The nanobody in this design run covers a mixed patch of loops and strands on a peptidase S24/S26A/S26B/S26C domain-containing protein from Nitrospirota. A polar, partly charged loop runs along one side, next to strands bearing hydrophobic side chains.

Target sequence: MLLRTPPIKPERLGKANYFALRVRGDSMIGAGINEDDHVIVQQQETARNGDIVVALLGDETTVKFLRISGKELFLEAANPAYPPIPFTAKAHEPKILGRVVGLYRSIP

Starting nanobody: DVQLVESGGGLVHPGGSLRLSCAASGRTSIIKIMGWFRQAPGKDREFVAAIRWSDGSTYYADSVQGRFTISRDNDKNSVYLQMNSLKPEDTAVYYCAANSIALLVLNDEYFSYWGRGTQVTVSS

Predicted complex (target, then binder):
């Protein structure tokens, strides 16, 4: 079976750059983001508490809520099967790649 | 620990300019981000601008983009905010802030070190 790479084309909208990512897995189903959805991401290195971010942890990219608790940052799933991930306590240098601002879903 | 001292506030007419300074002292080697927040009367404290110490990257709130410029002086552990084309809406107490983690999370509760603030008033 051949997997098709979705067409991802950067598109400038206003003063920001945007890209799309295909969602793998179910960690965000509680936020209405299902497997095989495409999230629309505003490219930025900044975030605020409660944003849905695309984050890089080592060589792994993930889509999660950014949460502040005290002086700690966590990546929080919208699925109770997934525990919160400490964002700033790892040996891997964490990065914010962007903020999720939308999604689209193919209707079969 | 880390102490931040702001200066350069004052009264200006709309369209005018001011330059704010913030000098850091103490354990300055832990600083990874320095920047500015502001608080107008009756409003929440909001992000204005920041600079990442490692590479000098700068970040601005949309409301000040193109009018304000943040810069640093490596020798003096200082940051500056050049504020041009000032509007009455820029009237606020401006706070210098710093953090020891390089991630650009813009919520004020995430920043560990704060100055006392300097008043900027933009009025006819």
């Amino acid at each position: 079976m051949l997997l098709r790479t979705p067409p991802i084309k950067p598109e400038r909208l206003g003063k920001a750059n945007y890209f799309a990512l295909r969602v793998r897995g179910d960690s965000m189903i509680g936020a209405g983001i299902n497997e095989d959805d495409h999230v629309i991401v505003q490219q930025q290195e900044t975030a605020r508490n409660g944003d849905i971010v695309v984050a890089l942890l080592g060589d792994e990219t993930t889509v999660k809520f950014l949460r502040i608790s005290g002086k700690e940052l966590f990546l929080e799933a919208a699925n109770p099967a997934y525990p919160p991930i400490p964002f700033t306590a790892k040996a891997h240098e964490p990065k914010i790649l962007g903020r999720v601002v939308g999604l689209y879903r193919s209707i079969p | 620990d880390v102490q931040l001292v702001e200066s350069g506030g004052g009264l200006v007419h709309p369209g005018g300019s001011l330059r704010l300074s913030c000098a850091a002292s103490g354990r300055t080697s832990i600083i990874k981000i320095m920047g500015w927040f502001r608080q107008a009367p009756g409003k929440d404290r909001e992000f204005v601008a920041a600079i990442r110490w490692s590479d000098g990257s700068t970040y601005y709130a949309d409301s000040v983009q193109g009018r304000f410029t943040i810069s640093r002086d490596n020798d003096k552990n200082s940051v500056y905010l050049q504020m041009n084309s000032l509007k009455p809406e820029d009237t606020a107490v401006y706070y210098c802030a710093a953090n020891s983690i390089a991630l650009l999370v813009l919520n004020d509760e995430y920043f560990s070190y704060w100055g006392r603030g300097t008043q900027v008033t933009v009025s006819s």

Every structure and effect described here comes from a computer's assessment of the interface, not from measurement. Residues are numbered sequentially along each chain, not by an antibody scheme.

The polar loop spans target residues E45 to N49, and the strands carry L66, I68 and L73. The nanobody meets this surface mostly through its CDR3 loop, with R52 and Y59 joining from CDR2. All mutations are in the nanobody, and each candidate is built from and compared with the working design, the best one so far.

## Candidate 1: L106E

What does an acidic side chain do in the middle of CDR3, with L106E?

Prediction: Affinity falls sharply. The nanobody's L106 rests against target T46 and R48 and makes a backbone hydrogen bond with A47. With glutamate, no reliable binding pose emerges. Although R48 offers an opposite charge, nonpolar packing seems to matter more here.

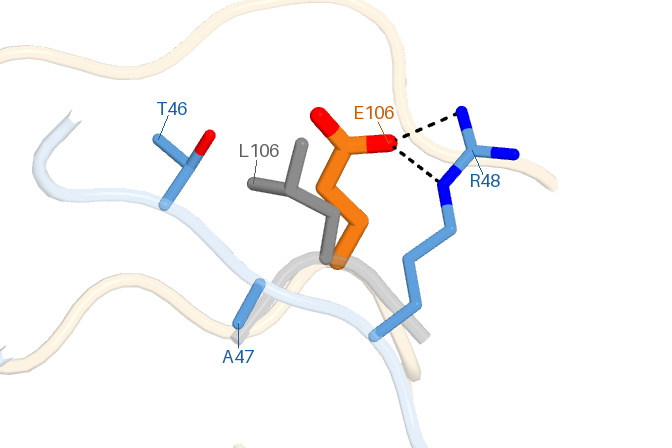
L106E near target T46, A47 and R48, with the old side chain in gray, the new one in orange and the target's residues in blue. The close-ups each come from a single predicted structure, whose polar contacts are dashed; the text counts only contacts that most of the models share.

## Candidate 2: L106Y

How does an aromatic ring fare at the same spot, with L106Y?

Prediction: This candidate comes out far behind, with no dependable pose. Tyrosine offers plenty of nonpolar surface, but its long, flat side chain probably fits against target T46 and R48 less well than leucine's compact fork.

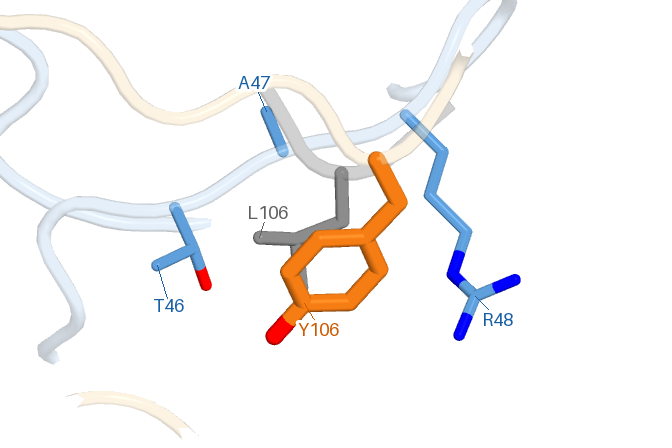
L106Y beside target T46, A47 and R48.

## Candidate 3: Y59N

What happens when Y59N shortens a side chain in CDR2?

Prediction: Affinity falls. The nanobody's Y59 hydrogen-bonds to target E45 and lies against both E45 and T46. Asparagine keeps only the T46 contact. It can donate hydrogen bonds too, but apparently lacks the reach.

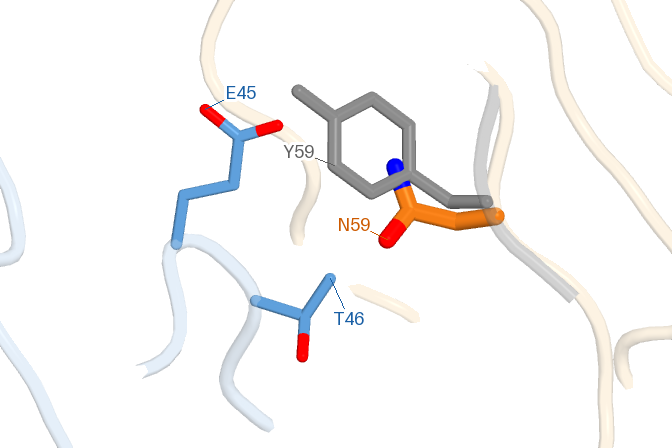
Y59N with target E45 and T46.

## Candidate 4: R52G, L104T, N107E

What comes of combining R52G in CDR2 with L104T and N107E in CDR3?

Prediction: The combination lands far behind, and its placement on the target is uncertain. Glycine removes R52's salt bridge to target E45. Threonine adds polarity where L104 touches target E45 and T46, and glutamate lengthens a residue nestled against target R48, N49 and I68. Any of these could be responsible.

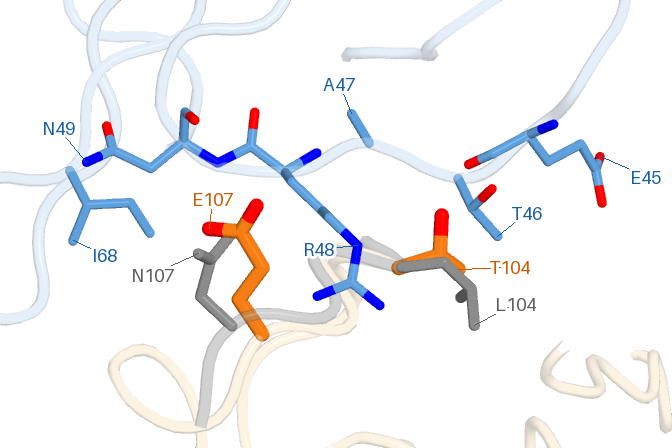
N107E and L104T, laid onto the earlier design's pose, with target E45 to N49 and I68.

## Candidate 5: V105H, L106S, E109N

How does CDR3 respond to V105H, L106S and E109N together?

Prediction: Affinity drops steeply, and no convincing pose remains. In the working design, V105 sits against target L66, I68 and L73, L106 against T46 and R48, and E109 against I68. Making two hydrophobic residues polar is a plausible cause, but this candidate cannot separate the mutations.

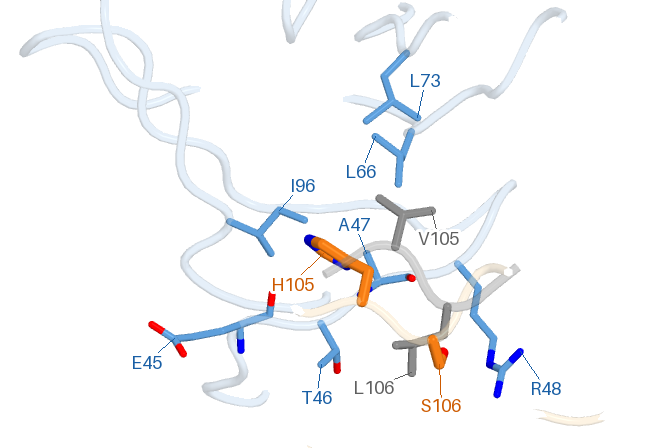
V105H and L106S, laid onto the earlier design's pose, near target T46, R48, L66 and L73.

## Candidate 6: V105I

What difference does one extra carbon make, with V105I?

Prediction: It comes out ahead. Isoleucine touches the same target residues as valine, L66, I68 and L73, and the nanobody's Y110 gains a contact with target K71. The slightly larger branched side chain likely fills this hydrophobic patch more completely. V105I joins the working design.

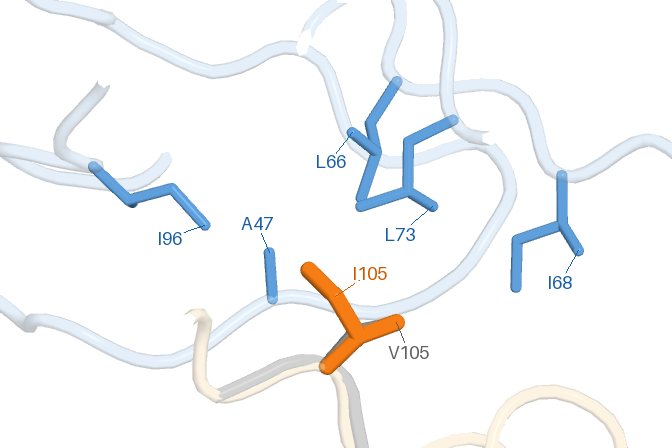
V105I among target A47, L66, I68, L73 and I96.

## Candidate 7: L104V

And what about one carbon fewer next door, with L104V?

Prediction: Affinity is about level. Valine keeps leucine's contact with target T46 and its backbone hydrogen bond to A47, though the nanobody's I105 loses touch with target L66. Leucine's extra length seems dispensable. The working design retains L104.

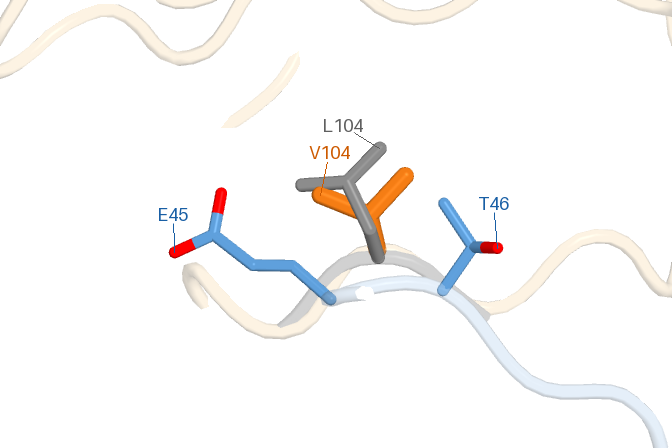
L104V next to target E45 and T46.

## Candidate 8: I105F

Where does a larger hydrophobic residue lead, with I105F?

Prediction: The candidate falls well behind, without a trustworthy pose. The space that isoleucine occupies against target L66, I68 and L73 probably cannot take a rigid ring. Shape appears to count as much as hydrophobicity.

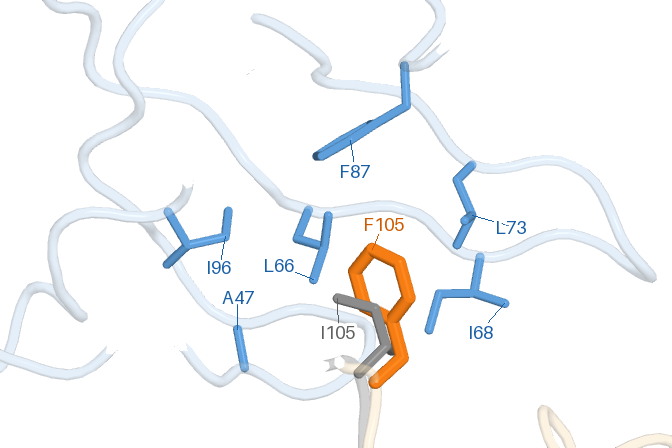
I105F facing target L66, I68, L73 and F87.

## Candidate 9: I101S

What does I101S, a small polar residue early in CDR3, bring?

Prediction: Affinity rises. The nanobody's I101 only grazes target T88, and serine makes no consistent contact, so the contacts do not explain the gain. Shedding an underused hydrophobic side chain may suit the loop. I101S is carried forward.

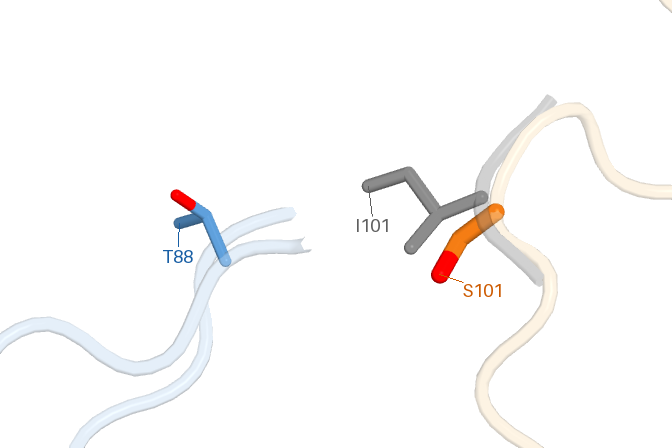
I101S near target T88.

## Candidate 10: L104V, N107D, F111W

How do L104V, N107D and F111W behave as a set?

Prediction: Together they come out ahead, and all three enter the working design. V104 preserves leucine's contacts. D107, like asparagine, sits against target R48, N49 and I68 and hydrogen-bonds to the N49 backbone. W111 only brushes target K71, losing F111's backbone hydrogen bond, while the nanobody's I105 loses its contact with target I68.

Aspartate's negative charge may complement target R48, though no salt bridge is modelled. L104V alone was neutral earlier, which points toward the other two mutations, but neither is tested separately.

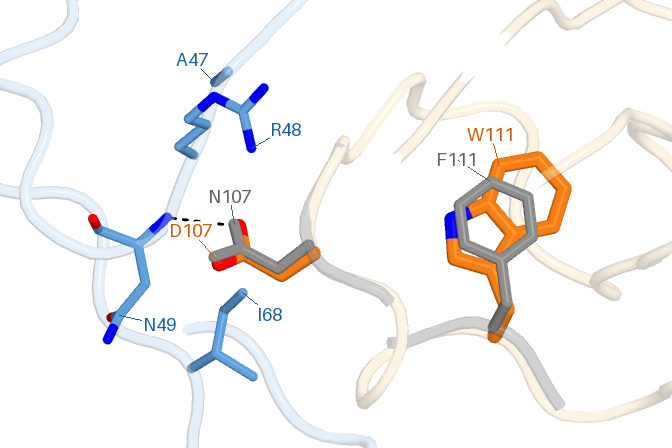
N107D and F111W, shown with target A47, R48, N49 and I68.

## Candidate 11: Y110R

What follows when Y110R trades a ring for a positive charge?

Prediction: Affinity declines. The nanobody's Y110 lies against target K71 and L73. Arginine keeps the L73 contact and hydrogen-bonds to the K71 backbone, but no longer packs against K71. The new bond apparently does not make up for the ring, and a positive charge near lysine may also cost something.

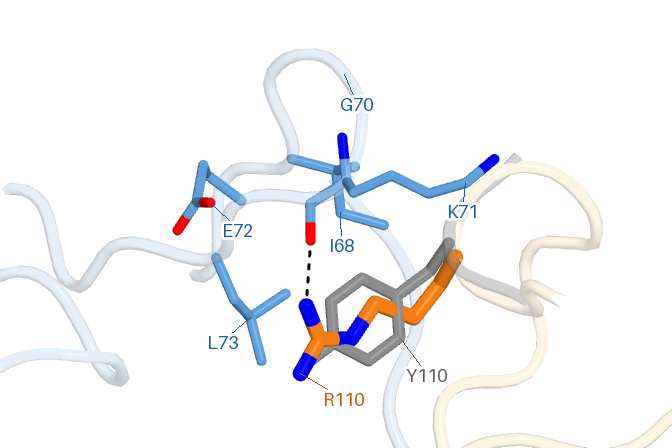
Y110R alongside target I68 and G70 to L73.

## Candidate 12: I105R, L106Q, S112A

What is the combined effect of I105R, L106Q and S112A?

Prediction: This set trails by a wide margin and has no credible pose. The nanobody's I105 was against target L73, and L106 against T46 and R48, whereas S112 scarcely reached K71. Charge and polarity at the two packed positions are the likelier culprits, though neither is isolated.

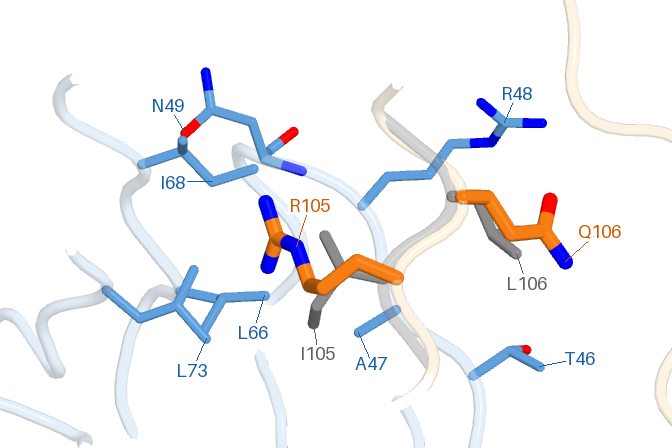
I105R and L106Q, laid onto the earlier design's pose, with target T46 to N49, L66, I68 and L73.

## Candidate 13: S101Y

How does the loop take a large side chain, with S101Y?

Prediction: The candidate comes out behind. Tyrosine settles against target A89, which serine hardly reaches, so an added contact need not help. Since serine also outperforms isoleucine, this position may simply prefer little bulk.

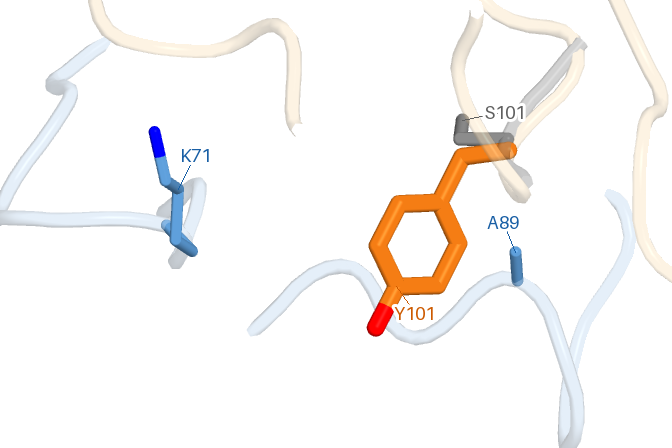
S101Y with target K71 and A89.

## Candidate 14: L106D

What does the shorter of the two acids do, with L106D?

Prediction: Affinity falls a long way, and the pose becomes unreliable. Aspartate is branched like leucine but charged, so it is presumably a poor substitute against target T46 and the hydrocarbon stem of R48.

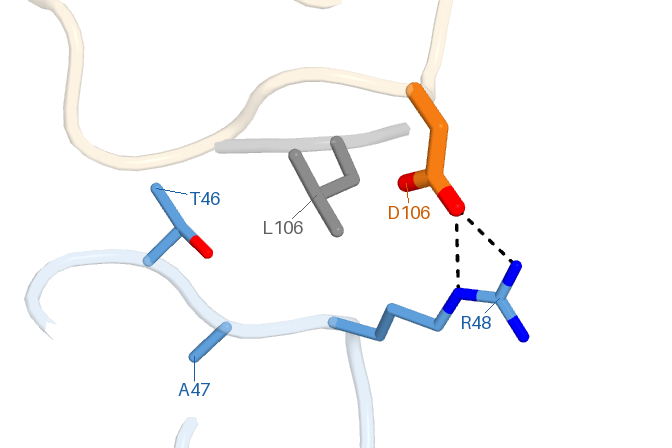
L106D by target T46, A47 and R48.

## Candidate 15: V104D

How does aspartate fare two positions earlier, with V104D?

Prediction: It finishes behind the working design. The contact with target T46 and the backbone bond to A47 survive, but the new charge sits close to target E45, and repulsion is a likely cause. The nanobody's Y59 also stops packing against E45, while its L103 gains a contact with target L73.

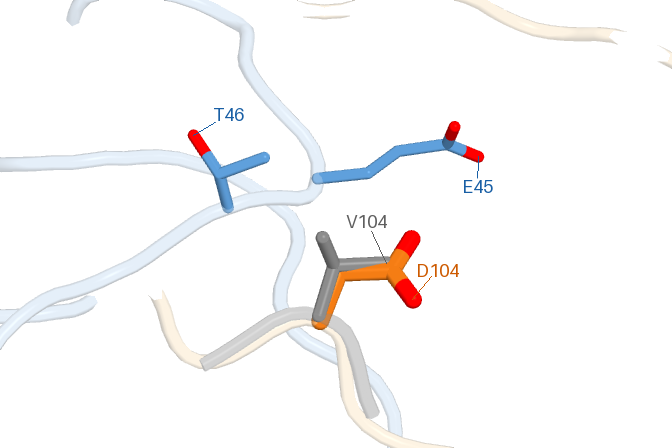
V104D close to target E45 and T46.

## Candidate 16: L106S

What does L106S do on its own?

Prediction: Affinity is much lower. Serine still touches target R48, but both the T46 contact and the backbone hydrogen bond with A47 disappear. This suggests that leucine's side chain helps hold the nanobody's main chain in position for that bond.

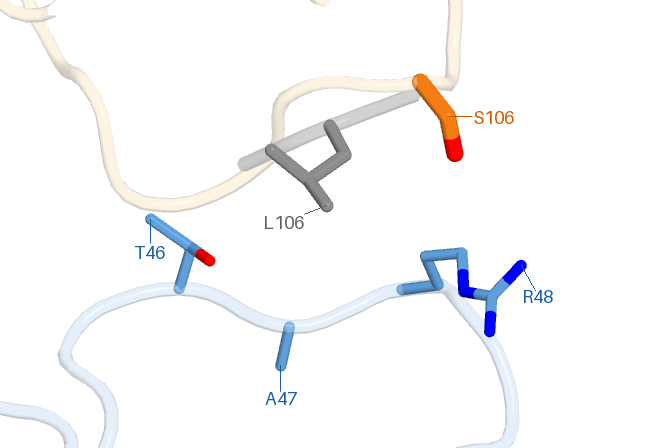
L106S opposite target T46, A47 and R48.

## Candidate 17: D107Y

What happens when D107Y swaps an acid for an aromatic residue?

Prediction: The result is far behind, with no well-defined pose. The nanobody's D107 tucks against target R48, N49 and I68 and hydrogen-bonds to the N49 backbone. Tyrosine is probably too large to reproduce an arrangement that both asparagine and aspartate manage.

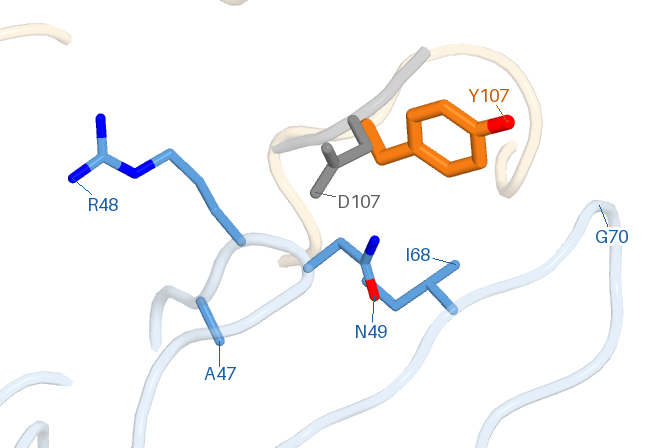
D107Y amid target A47, R48, N49, I68 and G70.

## Candidate 18: E109I

What changes when E109I replaces a charge with a hydrophobic side chain?

Prediction: Affinity holds roughly steady. Isoleucine, like glutamate, touches target I68 and keeps the backbone hydrogen bond to K71, and the nanobody's Y110 picks up a contact with target I68. The charge seems unimportant here. E109 stays.

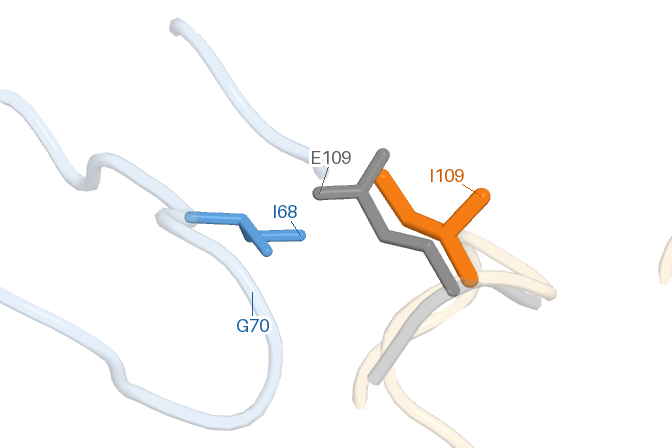
E109I near target I68 and G70.

## The resulting design

Candidate 10 is the best overall, carrying I101S, L104V, V105I, N107D and F111W. It comes out far ahead of the starting nanobody in the prediction, with a confidently modelled interface.

Final nanobody: DVQLVESGGGLVHPGGSLRLSCAASGRTSIIKIMGWFRQAPGKDREFVAAIRWSDGSTYYADSVQGRFTISRDNDKNSVYLQMNSLKPEDTAVYYCAANSSALVILDDEYWSYWGRGTQVTVSS

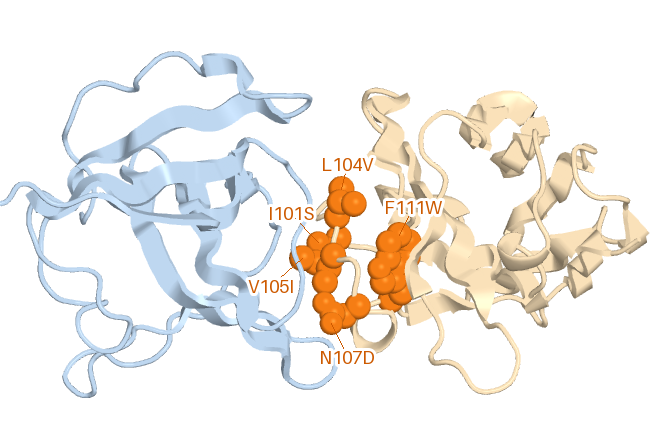
The whole final complex, with the target in pale blue, the nanobody in pale orange and the side chains that differ from the start as orange spheres.

## What this target wants

The predictions favor a closely fitted CDR3 core at nanobody positions 104 to 107, with backbone hydrogen bonds from 104 and 106 to target A47. Position 104 takes valine or leucine against target T46. Position 105 does best with isoleucine, facing the target's hydrophobic strands around L73. Position 106 needs leucine against target T46 and R48, as every replacement tried is computed to do far worse. Position 107 suits a short polar residue, aspartate or asparagine, that can bond to the target's N49 backbone.

Around that core, the predictions favor nanobody Y59 reaching target E45 and Y110 lying against target K71 and L73. The salt bridge from nanobody R52 to target E45 persists, though its contribution is not isolated. Position 101 prefers small serine, and 109 accepts glutamate or isoleucine.

The choices to avoid, by these predictions, are aromatic rings at 105, 106 and 107, acidic or small polar residues at 106, bulk at 101, arginine at 110, and a negative charge at 104 beside target E45.